# Side-chain changes in a minibinder against an archaeal HMA domain-containing protein

The target was an HMA domain-containing protein from Archaea.

Target sequence, possibly one domain of the protein: MPPERVVFAIRGLECASCAIDVGRALERIPGILEVNINYVIDKGYVEFDPARISWEVVSKALADRGYAAVRTR

Starting binder sequence: NHLSKAERKRRIKRSVLNFIANFRRAVEADPKDTDRMGDLIFEFANQMQALLGPGSKHMASIKAVMRPVMEKGSADLAERLLLAWLDDVLND

Structure prediction before any mutation:
């Protein structure tokens, strides 16, 4: 019921605008509450409603865009 | 997003110096608390991404500096590398 927050390592970011663009794309997915993708450290976090979406769905959305993401917390 | 170049540099300097101090304090308090160190790193990285902007020529160099900072978790290394990087940014 409460929002779930996942921190992840991400591969494939080639520029800071790419990180911003993919973050904005994820924000449009129903169930996503907050996204932050950071190019400087190749990490991100996502906060989502676990009743509506799962980490697996978010991870697949990233993979479909060419970004491999591994949950670290 | 209406910051002058000088004001942006001042905010970058403040952010770097605050991170160096906070990271050292965290390492000294508990060098095994990697979650706290990671949170400080993430917060700082967000400030740098926002203040530098997506097209900054300093983006690649801050990324290169932060890799060993994250890998080693050393307050001395973080201070040395970030002060050198900051000097380059402020003289640009």
């Amino acid at each position: 019921m409460p929002p779930e927050r996942v921190v992840f390592a991400i591969r494939g970011l080639e520029c800071a605008s790419c990180a911003i663009d993919v973050g904005r794309a994820l924000e449009r997915i129903p169930g996503i509450l907050e996204v932050n993708i950071n190019y400087v450290i190749d990490k991100g976090y996502v906060e989502f409603d676990p009743a509506r979406i799962s980490w697996e769905v978010v991870s697949k959305a990233l993979a479909d865009r060419g970004y491999a993401a591994v949950r670290t917390r | 997003n209406h910051l002058s170049k000088a004001e942006r540099k001042r905010r970058i300097k403040r952010s770097v110096l605050n991170f160096i101090a906070n990271f050292r304090r965290a390492v000294e308090a508990d060098p095994k608390d990697t979650d706290r160190m990671g949170d400080l790193i993430f917060e700082f990285a967000n400030q740098m991404q926002a203040l530098l902007g997506p097209g900054s020529k300093h983006m690649a160099s801050i990324k290169a500096v932060m890799r060993p900072v994250m890998e080693k978790g050393s307050a001395d290394l973080a201070e040395r590398l970030l002060l050198a990087w900051l000097d380059d940014v402020l003289n640009d």

Nothing was measured in the laboratory; all structures and effects on binding were predicted by a model.

1. Following Ile41Phe and Ile62Tyr in the binder, the complex showed far weaker predicted binding than the starting design, which served as the baseline. Binder Ile41 had rested against the target's own Ile41, and binder Ile62 against target Val40. With aromatic rings at both positions, the binder could not be placed reliably, perhaps because these hydrophobic contacts left little room for extra bulk.

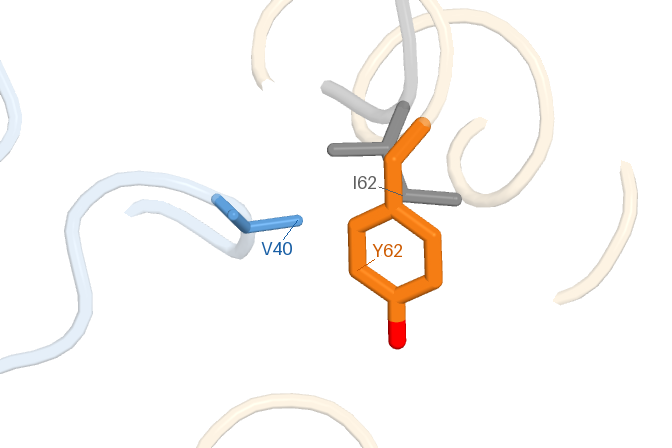
Ile62Tyr beside target Val40, with the old side chain in gray, the new one in orange and the target in blue. The close-ups each come from a single predicted structure, whose polar contacts are dashed; only those that persist from model to model count as bonds in the text.

2. In simulations, the Asp39Asn and Arg67Trp design bound much less favorably than the baseline. Binder Asp39 had formed a salt bridge with target Arg73, which the neutral asparagine reduced to a hydrogen bond. Binder Arg67 had only grazed target Asp42, and tryptophan found no lasting contact. Each change removed a charge near an opposite one, so either could have contributed.

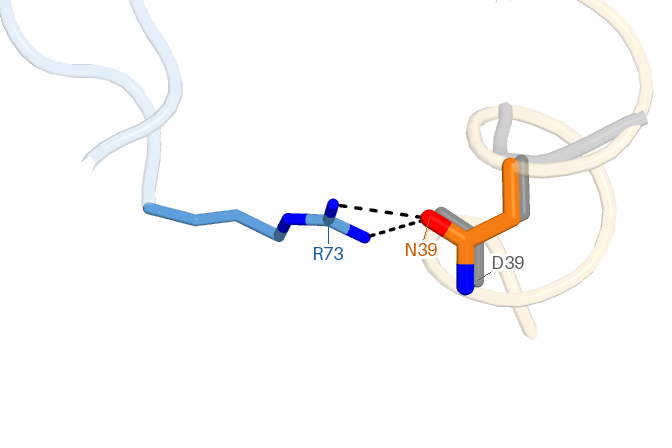
Asp39Asn with target Arg73.

3. Consider Phe42Gln and Lys63Phe, which together greatly worsened predicted binding. Binder Phe42 had lain across target Asn36, Ile41, Lys43, Gly44 and Tyr45. Binder Lys63 had packed against target Tyr39 and Val40, hydrogen-bonded to the Tyr39 backbone and formed a salt bridge with target Asp42. No dependable complex emerged, plausibly because glutamine lacks a broad nonpolar face and phenylalanine cannot make lysine's polar bonds.

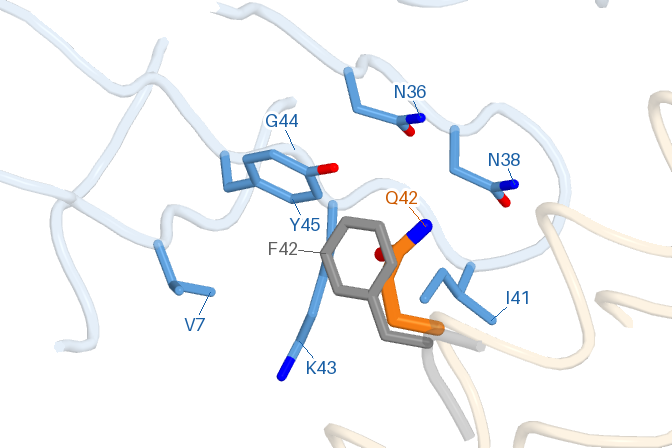
Phe42Gln, overlaid on the baseline pose, among target Val7, Asn36, Asn38, Ile41, Lys43, Gly44 and Tyr45.

4. After Asp39Asn and Ile62Val, the modelled complex showed impaired binding. Binder Val62 still reached target Val40, but binder Asn39 this time made no steady contact with the target. The missing salt bridge to target Arg73 was a likely cause, although the smaller valine may also have cost some packing.

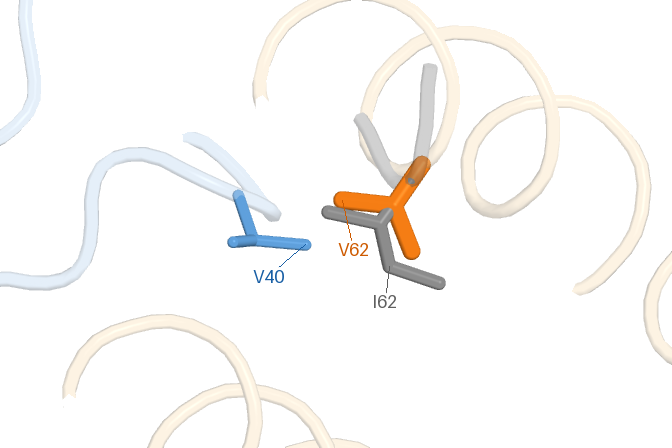
Ile62Val next to target Val40.

5. The design carrying Ala45Leu and Asn46Phe was computed to bind far less favorably than the baseline. Binder Ala45 had sat against target Val40 and Ile41, and both its backbone and binder Asn46 had hydrogen-bonded to target Asn38. The model found no convincing arrangement afterward. Larger side chains may have held the binder's second helix too far from the target for those bonds.

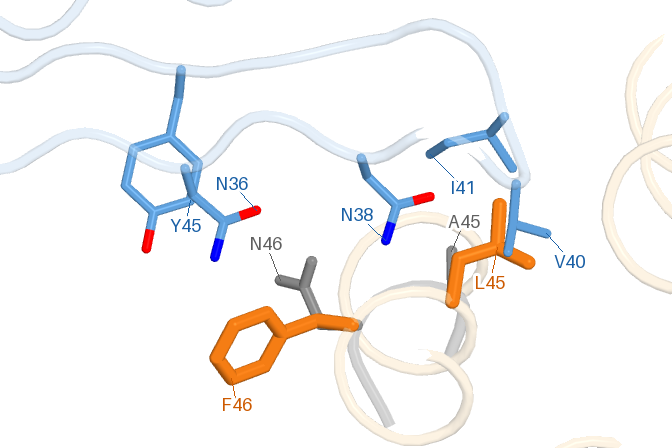
Ala45Leu and Asn46Phe, overlaid on the baseline pose, with target Asn36, Asn38, Val40, Ile41 and Tyr45.

6. Take Met59Ala and Met70Phe, which sharply lowered expected affinity. On the binder's third helix, Met59 had touched target Ala16 and Tyr39, and Met70 had touched target Ile41. Alanine lacks methionine's reach and phenylalanine its flexibility, but the resulting complex was too uncertain to show which mattered.

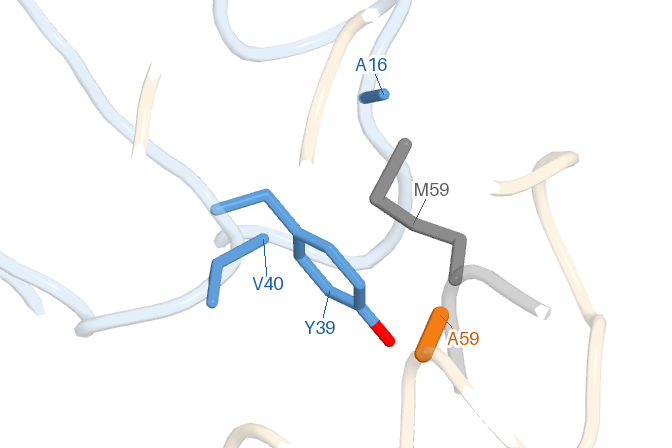
Met59Ala with target Ala16, Tyr39 and Val40.

7. Following Phe42Ser and Pro54Trp, predicted binding was severely impaired. Binder Pro54, in a loop, had leaned on target Ala16 and Ser17, while binder Phe42 had covered the patch around target Tyr45. The new design had no well-defined position on the target. Serine probably left that patch bare, and replacing proline may also have altered the loop.

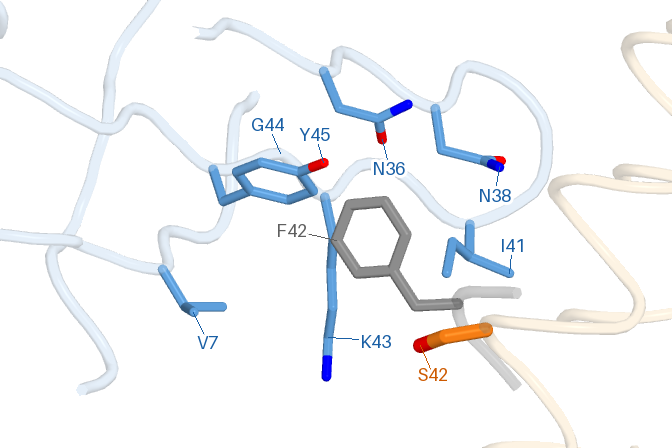
Phe42Ser among target Val7, Asn36, Asn38, Ile41, Lys43, Gly44 and Tyr45.

8. In simulations, the Pro54Met and Lys63Phe design bound far less favorably than the baseline. The binder again could not be placed with confidence, even with its Phe42 intact. Losing the lysine's bonds to target Tyr39 and Asp42 would fit both designs containing Lys63Phe, though the loop change could have shared the blame here.

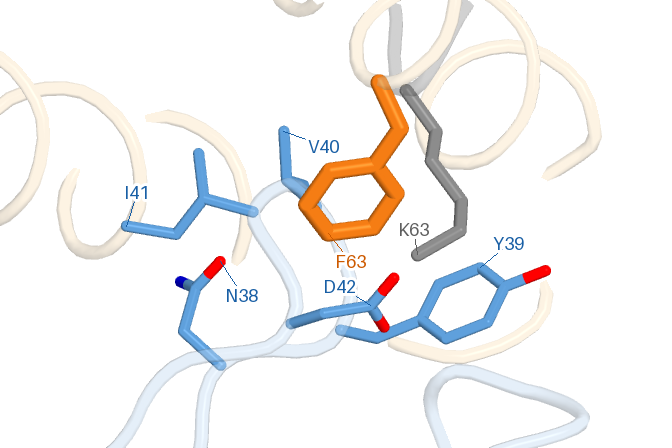
Lys63Phe, overlaid on the baseline pose, with target Asn38, Tyr39, Val40, Ile41 and Asp42.

9. Consider Lys63Arg and Met70Gln, which improved predicted binding. Binder Arg63 kept the lysine's packing, its hydrogen bond to the target Tyr39 backbone and its salt bridge with target Asp42. Binder Gln70 still lay against target Ile41 and added a hydrogen bond to its backbone. Loops often expose unpaired backbone groups, so this bond may have helped, although neither change was tested alone. Elsewhere, binder Pro54 lost touch with target Ala16, and binder Met66 with target Val40. Both changes were carried forward as the new baseline.

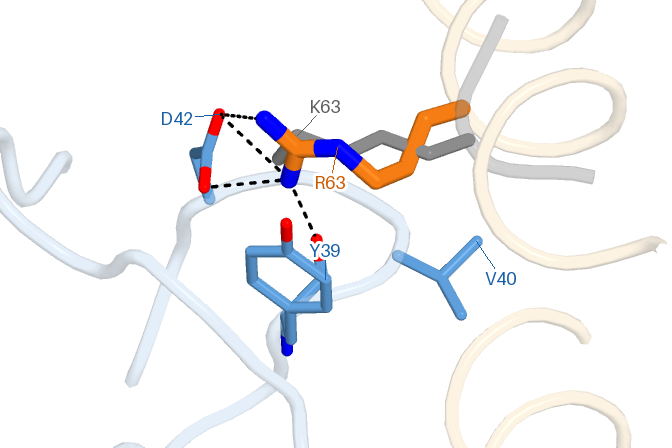
Lys63Arg with target Tyr39, Val40 and Asp42.

10. With Phe42Leu and Gln70Glu, the complex showed weaker predicted binding than the new baseline. Of the broad patch under the ring, binder Leu42 reached only target Ile41 and Tyr45. Binder Glu70 gained a salt bridge with target Lys43 but lost the hydrogen bond to the target Ile41 backbone. Neither that bridge nor a new hydrogen bond from binder Asn46 to target Asn36 appeared to cover the losses.

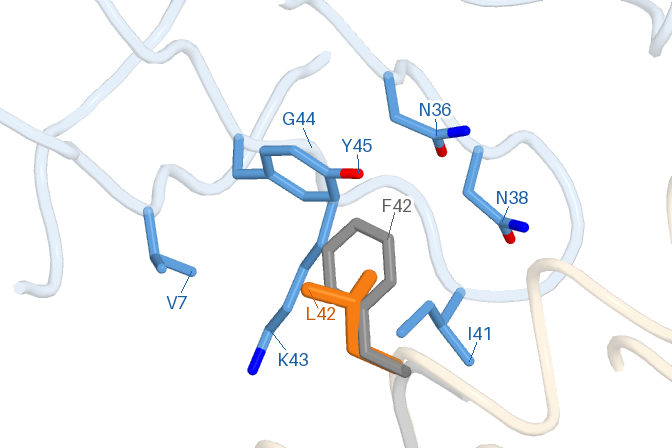
Phe42Leu among target Val7, Asn36, Asn38, Ile41, Lys43, Gly44 and Tyr45.

11. When modelled with the target, the Ala45Gln and Met66Phe design bound much less favorably than the baseline. Binder Ala45 had fitted against target Val40 and Ile41, and binder Met66 had also met that isoleucine. No reliable structure resulted, and added bulk around this target loop was a possible reason.

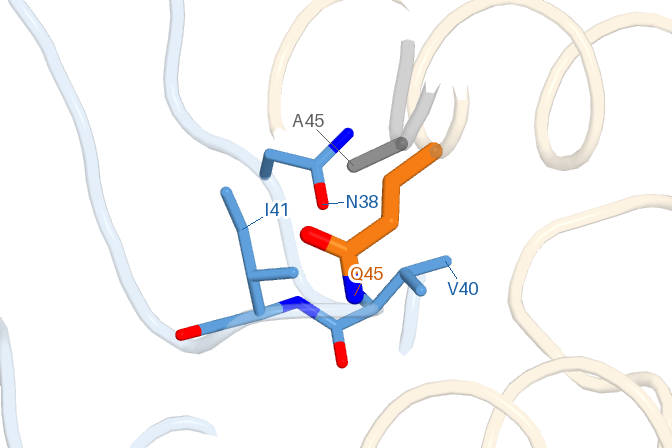
Ala45Gln, overlaid on the baseline pose, with target Asn38, Val40 and Ile41.

12. Next came Ile41Ala and Ala45Val, which greatly worsened expected binding. Both original binder residues had touched target Ile41, and without them the model could not settle on a complex. Trimming position 41 may have left a gap, while even valine may have been too large at 45.

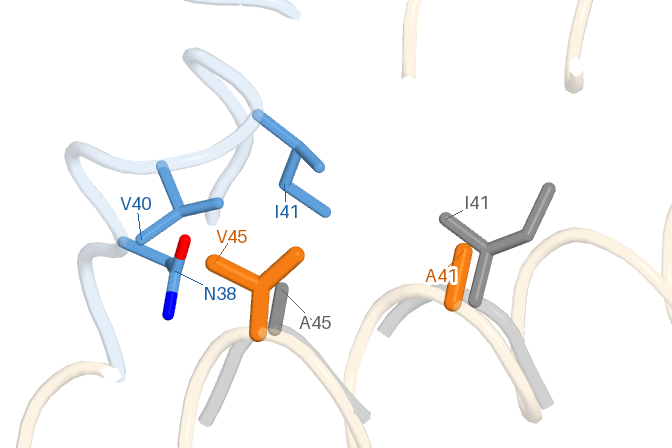
Ala45Val and Ile41Ala, overlaid on the baseline pose, with target Asn38, Val40 and Ile41.

13. Following Phe42Tyr and Asn46Asp, predicted binding was essentially unchanged. Binder Tyr42 preserved the ring's packing and added hydrogen bonds to the backbone and side chain of target Asn36. Binder Asp46 bonded to target Asn36 in place of Asn38. Gains and losses may have cancelled, or the new bonds may have been worth little more than bonds to water. The baseline stayed as it was.

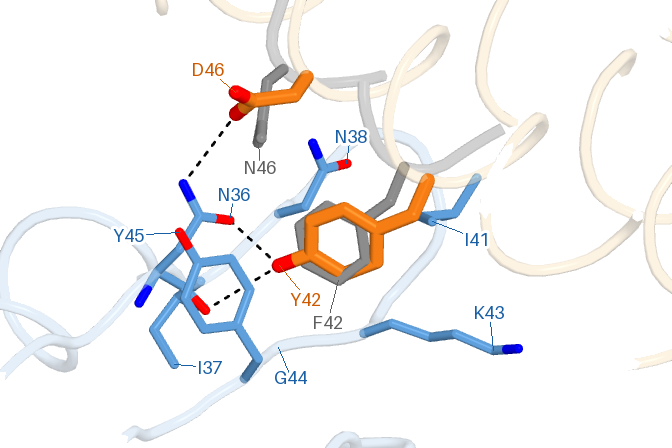
Phe42Tyr and Asn46Asp with target Asn36, Ile37, Asn38, Ile41, Lys43, Gly44 and Tyr45.

14. In simulations, the Met48Leu and Gln70Glu design bound far less favorably than the baseline. Binder position 48 only brushed target Val40 with either side chain. Binder Glu70 again traded the bond to the target Ile41 backbone for a salt bridge with target Lys43; unlike an amide, a charged carboxylate cannot donate a hydrogen bond. The contacts did not explain why the drop exceeded that of design 10.

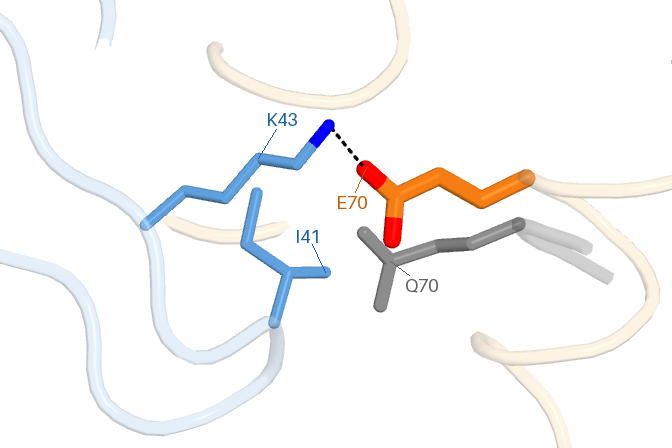
Gln70Glu with target Ile41 and Lys43.

15. Consider Asp35Thr and Asp39Arg, which weakened predicted binding by a wide margin. In the baseline, both binder aspartates formed salt bridges with target Arg73. Binder Thr35 scarcely reached it, and binder Arg39 held no stable contact. Replacing an acidic pair with a net positive charge probably turned attraction into repulsion.

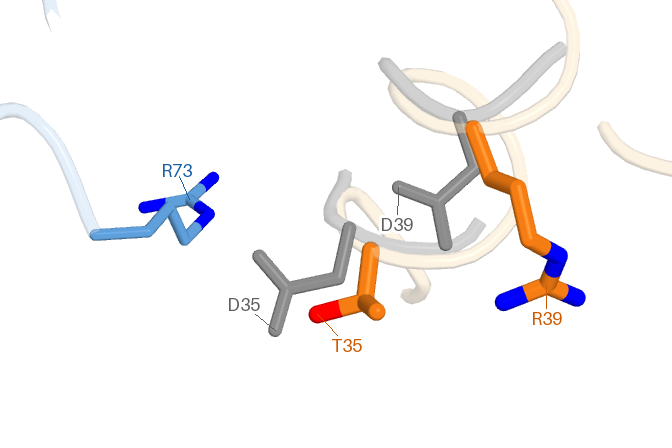
Asp35Thr and Asp39Arg with target Arg73.

16. After Asp39Glu and Ile41Thr, the computed complex showed impaired binding. Binder Glu39 kept the negative charge yet lost the bridge to target Arg73, suggesting that side-chain length mattered too. The smaller, more polar binder Thr41 made only glancing contact with target Ile41, a second possible cost.

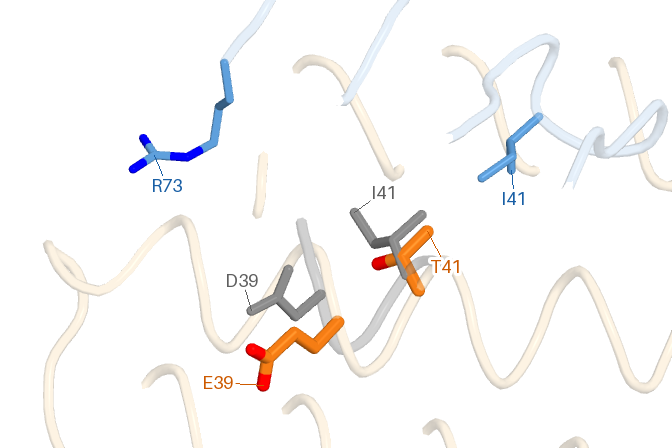
Ile41Thr and Asp39Glu with target Ile41 and Arg73.

17. The Phe42Leu and Arg63Ala design was predicted to bind much less favorably than the baseline, and its position on the target was unresolved. Leucine had already covered less of the target than phenylalanine in design 10. Alanine also removed the side chain that engaged target Tyr39, Val40 and Asp42, so both contacting helices probably lost their hold.

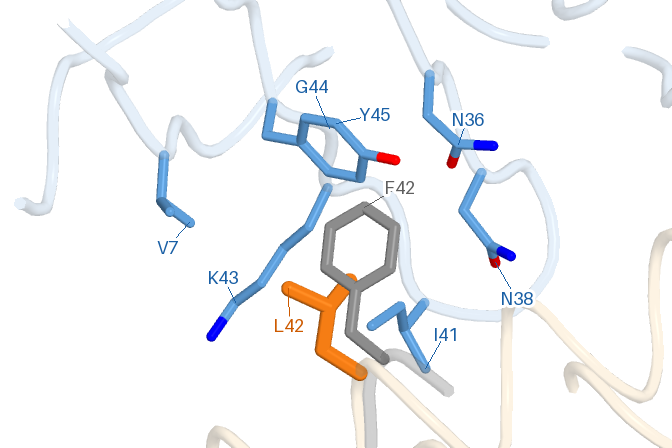
Phe42Leu with target Val7, Asn36, Asn38, Ile41, Lys43, Gly44 and Tyr45.

18. Take Met37Gln and Gly53Leu, which improved predicted binding over the baseline. Position 37 lay in the binder's second helix and position 53 in the following loop. Neither touched the target consistently before or after, so the contacts did not explain the gain; an effect on the binder's own fold was one possibility. Both changes were kept.

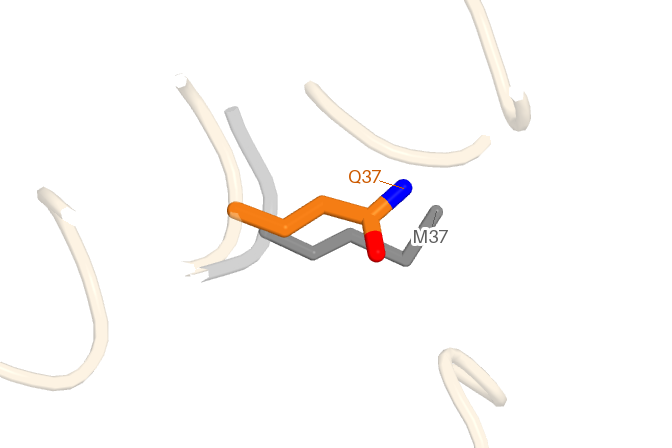
Met37Gln, with no target residue near enough to be drawn.

Design 18 was the best overall and was predicted to bind better than the start. It carried Met37Gln, Gly53Leu, Lys63Arg and Met70Gln, and its interface was modelled with confidence.

Final binder sequence: NHLSKAERKRRIKRSVLNFIANFRRAVEADPKDTDRQGDLIFEFANQMQALLLPGSKHMASIRAVMRPVQEKGSADLAERLLLAWLDDVLND

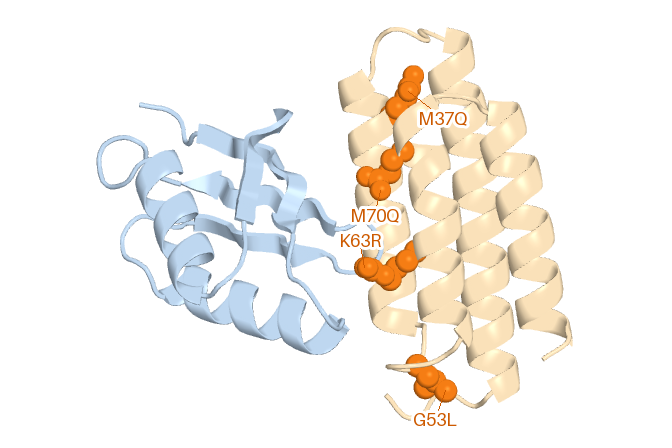
The whole final complex, with the target in pale blue, the binder in pale orange and side chains that differ from the start as orange spheres.

Because changes came in pairs, the preference at any single position remained an inference. Overall, the predictions favored a binder that surrounded target Val40 and Ile41 with aliphatic side chains: isoleucines at binder positions 41 and 62, methionine at 66 and a small alanine at 45, with binder Met59 against target Tyr39. They also favored an aromatic ring at binder position 42, phenylalanine or possibly tyrosine, spread over the neighboring target strands.

Around that core, the favored polar residues reached the target's backbone: binder Gln49, never varied, bonded to target Ile37 and Tyr39, binder Arg63 to target Tyr39, and binder Gln70 to target Ile41. Binder Asn46 bonded to target Asn38. Charges were matched, with a long basic side chain at binder position 63 facing target Asp42 and aspartates at 35 and 39 facing target Arg73. The predictions argued against enlarging binder position 45, crowding the target loop with new aromatic rings, shrinking 41 or 42, removing the charge at 63, putting an acid at 70 or replacing Asp39.